A leucine on a strand near the N-terminus of RelE, an addiction module toxin from Hyphomicrobiales, is the meeting point for three aromatic side chains of the starting nanobody. Beside it, the target's helices present small alanines, larger hydrophobic residues and several charges. Every structure here is computed, and every statement about binding is inferred from those models rather than measured.

Target sequence: MPRLVLSRQAARFLEALPTKQARQIAEKIAALAENPDAPASEPLRGYAPMRRLKAGEFRIVFVVEQDVLEIRLIGKRNDDEIYKALARALRK

Starting nanobody: QVQLQESGGGLVQPGGSLRLSCAASGDTSRIFYVGWYRQSPGKQRELVATIFMGGTTNHVYSVKGRFTISRENAKNAWYLQMNSLKPEDTGVYYCHALTLSARESWGQGTQVTVSS

This is the structural model for those sequences.
Amino acid sequence: MPRLVLSRQAARFLEALPTKQARQIAEKIAALAENPDAPASEPLRGYAPMRRLKAGEFRIVFVVEQDVLEIRLIGKRNDDEIYKALARALRK
Amino acid sequence: QVQLQESGGGLVQPGGSLRLSCAASGDTSRIFYVGWYRQSPGKQRELVATIFMGGTTNHVYSVKGRFTISRENAKNAWYLQMNSLKPEDTGVYYCHALTLSARESWGQGTQVTVSS
Repeated sequence: MPRLVLSRQAARFLEALPTKQARQIAEKIAALAENPDAPASEPLRGYAPMRRLKAGEFRIVFVVEQDVLEIRLIGKRNDDEIYKALARALRK
Repeated sequence: QVQLQESGGGLVQPGGSLRLSCAASGDTSRIFYVGWYRQSPGKQRELVATIFMGGTTNHVYSVKGRFTISRENAKNAWYLQMNSLKPEDTGVYYCHALTLSARESWGQGTQVTVSS
């Protein structure tokens, strides 16, 4: 079971949500922490080793390295901003 | 800020039980998760169990079935029930909280010693 880390973007996204929605995302992250290789997650195309998890209307981008689960980005399922933010962070 | 205070550690025989408590004060309304960590002599601090704001718990394999993390919202308190204790469980146990603003808080730790 890895140690959890939230990126600044992920933390700000969660902080802006109503508590009920933040709780729902927390439940998905808890399941991910128990089994990071869960079939519900998929490789994030073009951004290895990052993976994507669907959480209702939300998408969670994460990576697991060594013994750390890092939540890199959280956004809505139809929000191109999550991919634009990821591209900026990588400084293509 | 959230302040955390652990209690309930002590000396116990192998096979015995202890219940650790973590009391929180300050701004506790938006805690994302609470975890118990331990640090054995000569080792790095390691995660033992977590409870998320939705109530879901996780336990590391070495304590699964023996330890149970729980929460009592009315008291702003979290617990680690430790059964069937082994000498390998000896260490300092820390309570850790992460808020939705990504602020971390650590308690000062409580010593657990499992010895004949």

Residues are numbered sequentially along each chain, without an antibody scheme. The leucine is target L4, and its partners are binder F32 and Y33 in CDR1 and F52 in CDR2. The nanobody's framework meets target M1, while CDR3 reaches target L6 and E15. Each candidate is made from and compared with the reference, the best design so far, which is initially the starting nanobody.

## Candidate 1: R30Y+T56D

Binder R30, in CDR1, hydrogen-bonds to the backbone of target L17, and T56, in CDR2, rests against target A30. The pair of substitutions is predicted to diminish binding greatly. No reliable bound structure emerges. Loss of the hydrogen bond could be responsible, as could a new negative charge near target E27.

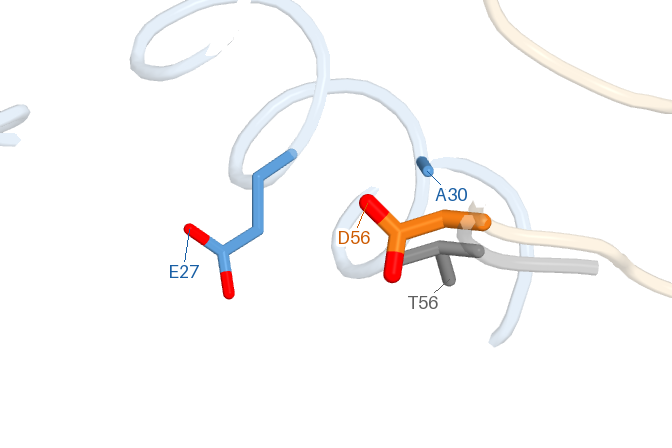
T56D is shown near target E27 and A30, with the old side chain gray, the new one orange and target residues blue. These views use one predicted model apiece and draw its polar contacts as dashes; the text counts only contacts that most of the models share.

## Candidate 2: F52N+S101E

Binder F52 lies against target L4, A26, I29 and A30, while S101 in CDR3 grazes target A11 and E15. This candidate is predicted to bind far more weakly, and its placement is uncertain. Asparagine is probably too small and polar for the hydrophobic patch, and glutamate may be repelled by target E15.

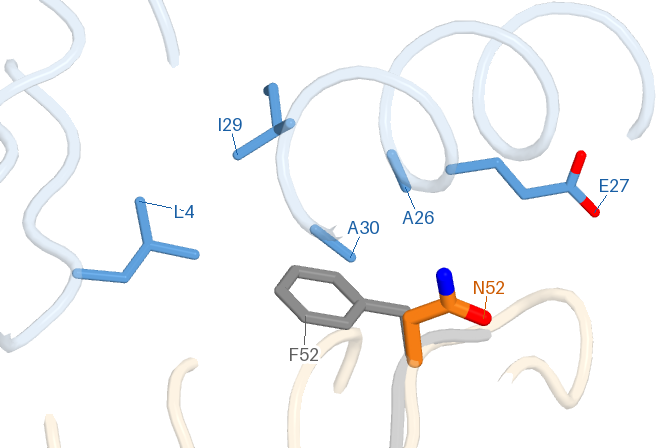
F52N is shown with target L4, A26, E27, I29 and A30.

## Candidate 3: F32Y+F52Q

Binder F32 nestles among target L4, L14, A26 and I29, adjoining the patch that F52 covers. Predicted binding falls sharply when both change, leaving no dependable model of the complex. Each substitution brings a polar group to a nonpolar surface, where it may shed water without finding a hydrogen-bond partner. Their separate effects are unknown.

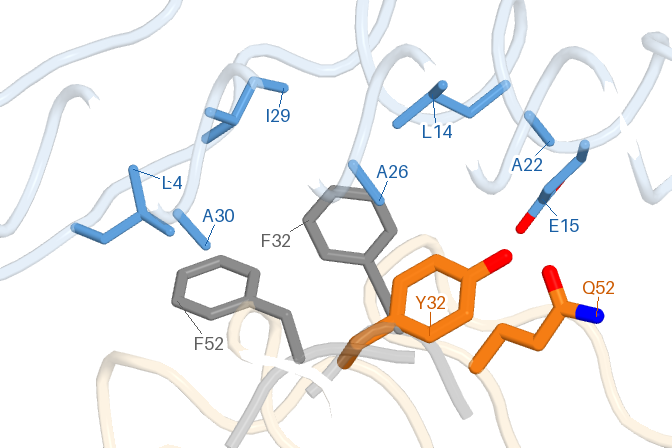
F32Y+F52Q is shown with target L4, L14, E15, A22, A26, I29 and A30.

## Candidate 4: F52Y

Here the binder ring that covers target L4, A26, I29 and A30 acquires a hydroxyl. The substitution is predicted to boost binding, and this candidate becomes the reference. Y52 keeps a clear contact only with target A30, and binder N58 loses its hydrogen bond to target E34, so the contacts do not explain the gain. Tyrosine may suit the edge of the patch, where its hydroxyl could remain in water.

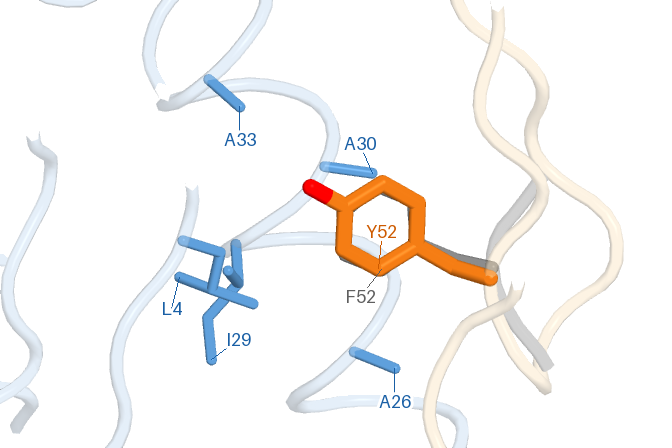
F52Y is shown with target L4, A26, I29, A30 and A33.

## Candidate 5: A102G

Binder A102, in CDR3, brushes target L6 and A11. Removing its methyl group leaves predicted binding about the same, and the reference stands. G102 lightly touches only target A11. Elsewhere, binder Y52 gains contact with target A26, while binder L100 loses contact with target L14. The methyl appears to contribute little.

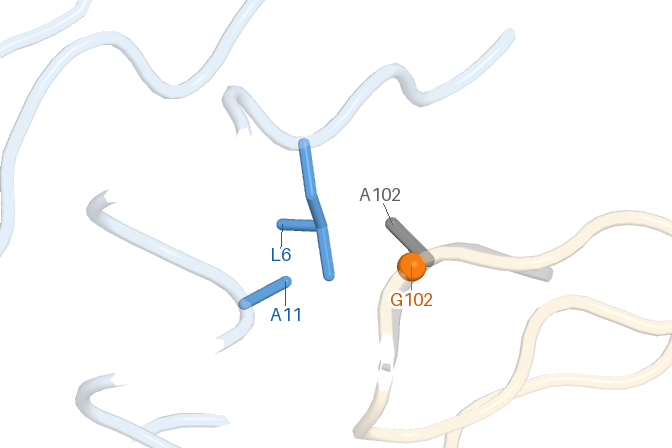
A102G is shown beside target L6 and A11.

## Candidate 6: Y52D

Aspartate replaces the CDR2 tyrosine that leans on target A30. The result is predicted to bind much more weakly and cannot be placed with confidence. Because this substitution comes alone, the loss traces to binder position 52. A short, charged side chain presumably covers little of the hydrophobic surface and is costly to bury against it.

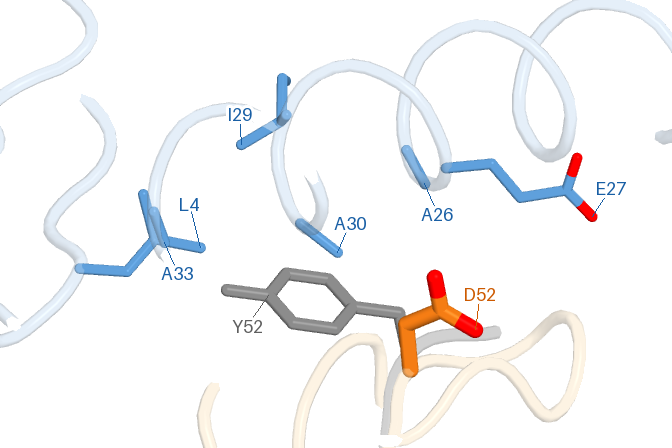
Y52D is shown with target L4, A26, E27, I29, A30 and A33.

## Candidate 7: G54R+A102L

Binder G54, in CDR2, just reaches target R23 and E27, and A102 has similarly faint contact with target L6 and A11. Enlarging both is predicted to diminish binding severely. Without a trustworthy bound model the cause is uncertain, but either side chain could crowd the interface, and the new arginine could also be repelled by target R23.

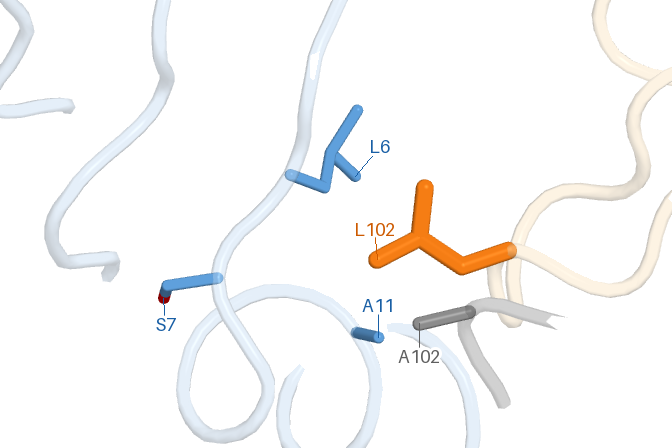
A102L is shown with target L6, S7 and A11.

## Candidate 8: L100W

In the reference, binder L100 of CDR3 sits against target L14 and E15. With tryptophan there, the nanobody is predicted to bind far more weakly. W100 retains both partners and adds target A22, so lost contacts are not the explanation. The large, rigid indole may fit awkwardly where leucine fits easily: touching more of a target need not mean complementing it better.

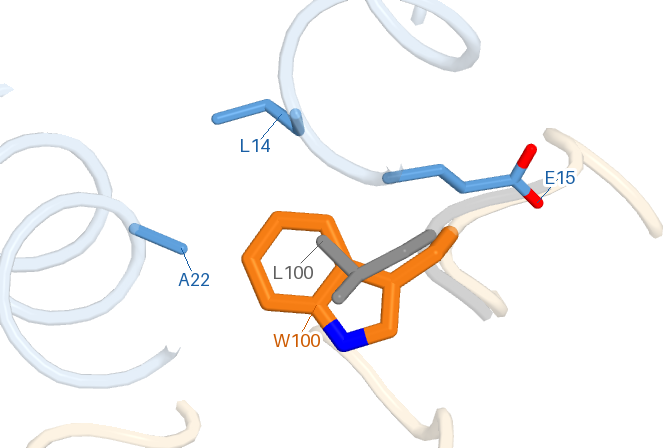
L100W is shown with target L14, E15 and A22.

## Candidate 9: G54S+S101R

Both original residues make only glancing contacts, binder G54 with target R23 and E27, and binder S101 with target A11 and E15. This candidate is predicted to bind more tightly, so both substitutions join F52Y in the reference. S54 settles against target R23, A26 and E27, and R101 forms a salt bridge with target E15. Serine may fill a small gap beside the helix, and the charge pair may help, but neither can be credited alone.

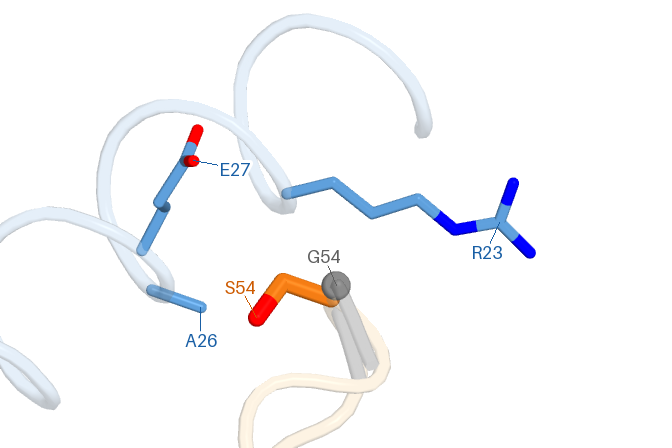
G54S is shown with target R23, A26 and E27.

## Candidate 10: F32L

Binder F32 now contacts target L4, L6, L14, A26 and I29, linking the strand to the helices. Leucine in its place is predicted to diminish binding. L32 reaches only target L6 and A26, and binder Y37 loses contact with target R3. Hydrophobic character alone seems insufficient, since the broad phenyl ring spans a surface that leucine covers only in part.

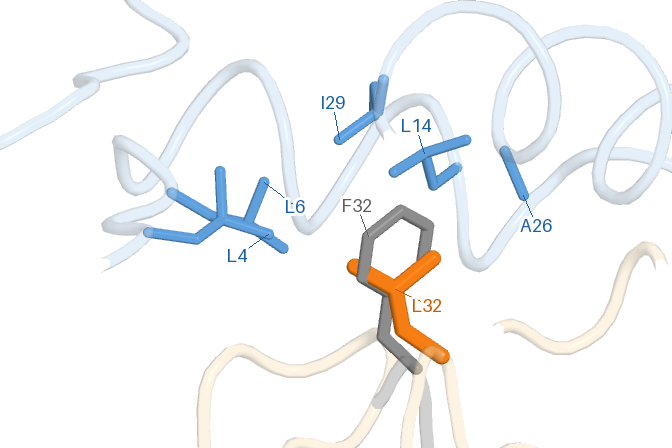
F32L is shown among target L4, L6, L14, A26 and I29.

## Candidate 11: T28I+F32L

The same replacement of binder F32 in its hydrophobic cluster is paired with one at T28, a CDR1 residue with no persistent target contact. Binding is again predicted to be weaker than for the reference. I28 finds no lasting partner, and L32 again holds only target L6 and A26. Extra hydrophobicity outside the interface apparently cannot make up for the missing ring.

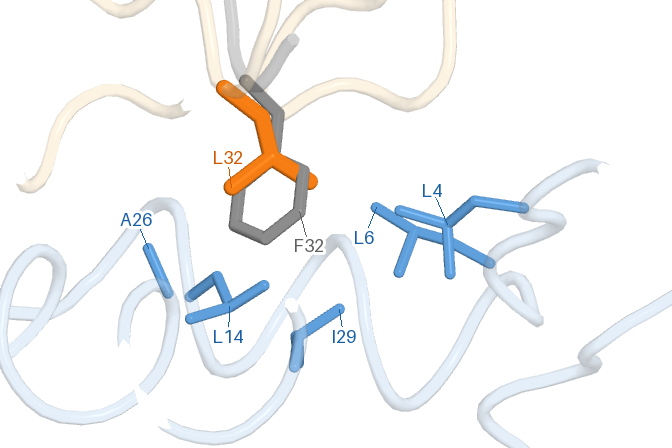
The F32L substitution is shown with target L4, L6, L14, A26 and I29.

## Candidate 12: Y52F+R101K

In the current reference, binder Y52 touches target L4 and A30, and R101 pairs with target E15. Together these conservative substitutions are predicted to diminish binding. F52 keeps the same partners, whereas K101 touches target E15 without a salt bridge. The result agrees with the earlier preference for tyrosine at position 52, although the lysine may contribute too.

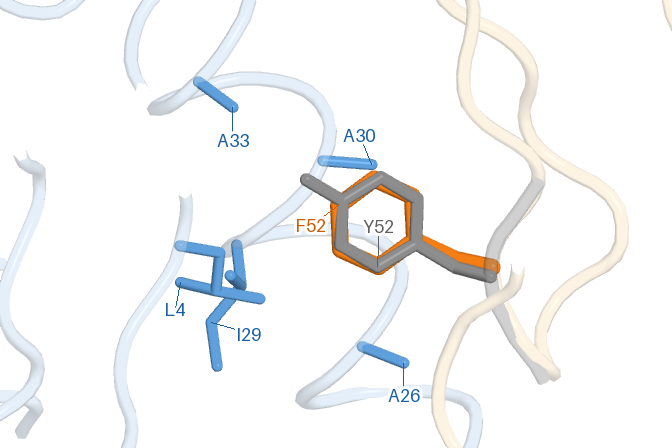
Y52F is shown with target L4, A26, I29, A30 and A33.

## Candidate 13: T50V+Y52K

Within CDR2, T50 skims target M1 and Y52 lies against target L4 and A30. The candidate is predicted to bind much more weakly, with no convincing bound arrangement. Valine's effect is not isolated, but lysine fits a pattern: every candidate lacking an aromatic ring at binder position 52 has fared badly, whether the replacement is neutral, negative or positive.

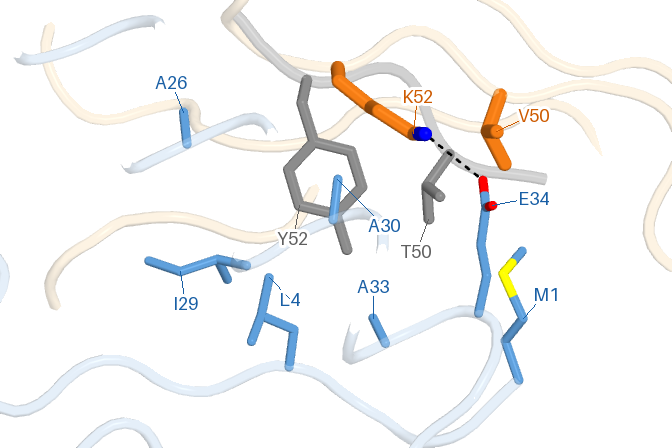
T50V+Y52K is shown with target M1, L4, A26, I29, A30, A33 and E34.

## Candidate 14: T56I+L100A

Binder T56 contacts target A30, and binder L100 contacts target L14 and E15. A large drop in predicted binding follows their replacement. I56 adds target E27, and binder R30 gains a hydrogen bond to target T19, but A100 no longer reaches target L14. Binder F32 and S54 also lose target L6 and E27, respectively. A gap left by the leucine is a plausible cause, though isoleucine may share the responsibility.

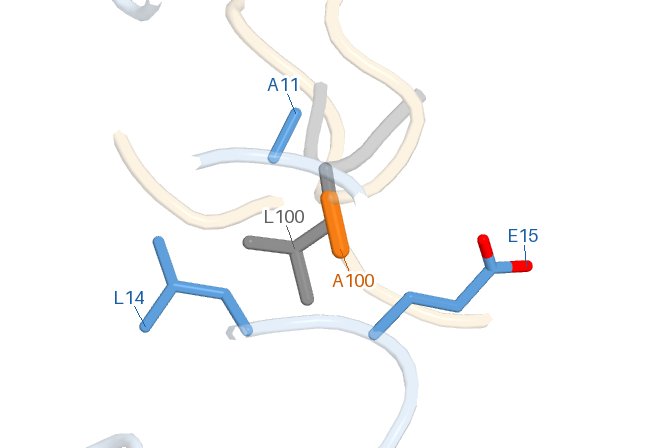
L100A is shown with target A11, L14 and E15.

## Candidate 15: R101G+A102G

Binder R101 makes the salt bridge to target E15, while A102 lightly touches target S7, R8 and A11. Changing both to glycine is predicted to boost binding, and the candidate becomes the reference. The salt bridge disappears, G101 only grazes target A11 and E15, G102 grazes A11, and binder F32 loses target L6.

These contacts do not account for the gain. Glycine permits backbone angles that other residues disfavor, so the pair may let CDR3 settle with less strain. Since A102G alone makes little difference in an earlier reference, the benefit may come from R101G or from the combination.

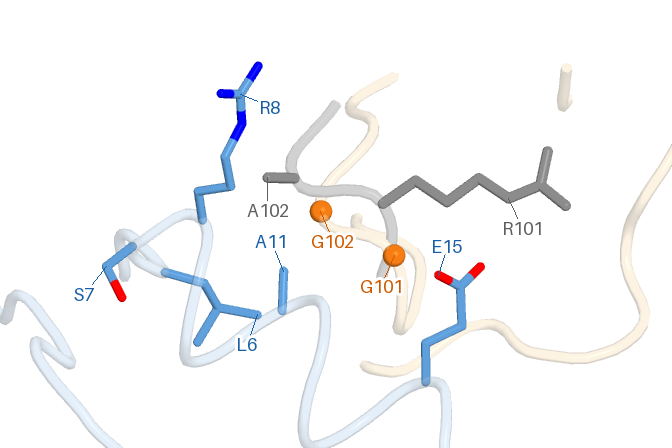
R101G+A102G is shown with target L6, S7, R8, A11 and E15.

## Candidate 16: T28I+I31F

Neither T28 nor I31 in the binder's CDR1 touches the target consistently. Predicted binding is essentially unchanged by the larger side chains, and the reference is kept. I28 and F31 also remain without stable partners, which probably explains their indifference. An aromatic ring at position 31 does not engage the target as its neighbor F32 does.

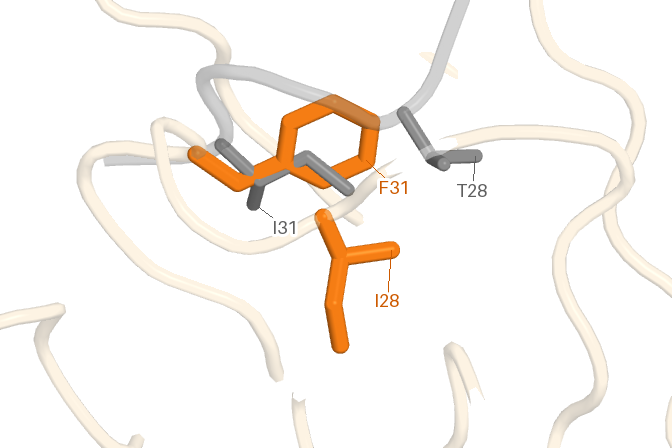
T28I+I31F is shown with no target residue close enough to draw.

## Candidate 17: R30N+T56R

Binder R30 still hydrogen-bonds to the backbone of target L17, and T56 still rests on target A30. This candidate is predicted to bind about as tightly as the reference and is not carried forward. N30 has no regular target contact, while R56 lies along target E27, A30 and A31 and forms salt bridges with E27 and E34. Binder S54 gains a hydrogen bond to target E27, but binder K64 loses its salt bridge to target E34. The gains and losses may simply cancel.

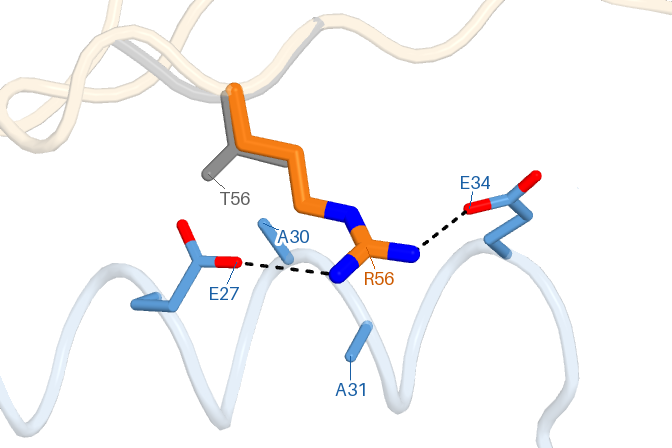
T56R is shown with target E27, A30, A31 and E34.

## The resulting design

The best design is candidate 15, which carries F52Y+G54S+S101G+A102G relative to the start. It is predicted to bind far more tightly than the starting nanobody, and its interface is modelled with confidence.

Final sequence: QVQLQESGGGLVQPGGSLRLSCAASGDTSRIFYVGWYRQSPGKQRELVATIYMSGTTNHVYSVKGRFTISRENAKNAWYLQMNSLKPEDTGVYYCHALTLGGRESWGQGTQVTVSS

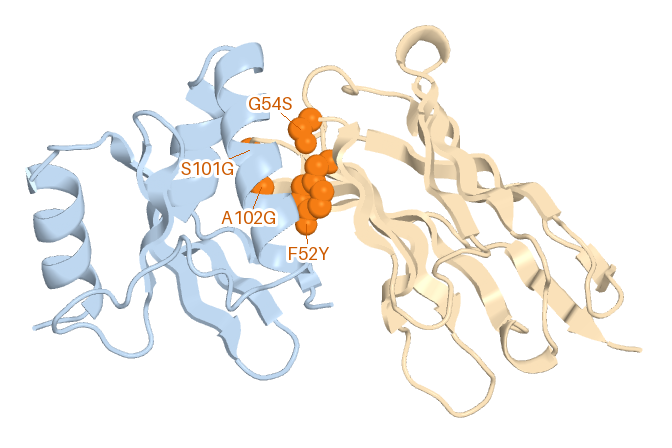
The final complex is shown with the target pale blue, the binder pale orange and the side chains that differ from the start as orange spheres.

The predictions favor a binder that covers this target's hydrophobic surface with closely matched side chains. At binder position 32, phenylalanine spans target L4, L14, A26 and I29 and does better than leucine. Position 52, beside target A30, calls for an aromatic ring, preferably tyrosine. Position 100 suits leucine, which finally meets target L14 and A22. Around these, small residues are favored in the combinations tried: serine at 54 against target A26 and E27, and glycines at 101 and 102.

Other contacts support the model but are untested by substitution. Binder Y33 meets target L4, binder L98 meets target L6, binder L47, N58 and V60 surround target M1, and binder K64 pairs with target E34.

The predictions argue against nonaromatic polar or charged residues at binder position 52 and tryptophan at 100. Less directly, because they come in pairs, alanine at 100 and bulky residues at 54 and 102 are also disfavored. Added hydrophobic bulk at 28 and 31 offers no evident benefit, and new salt bridges to the target's glutamates appear less valuable than a good fit on its hydrophobic surface.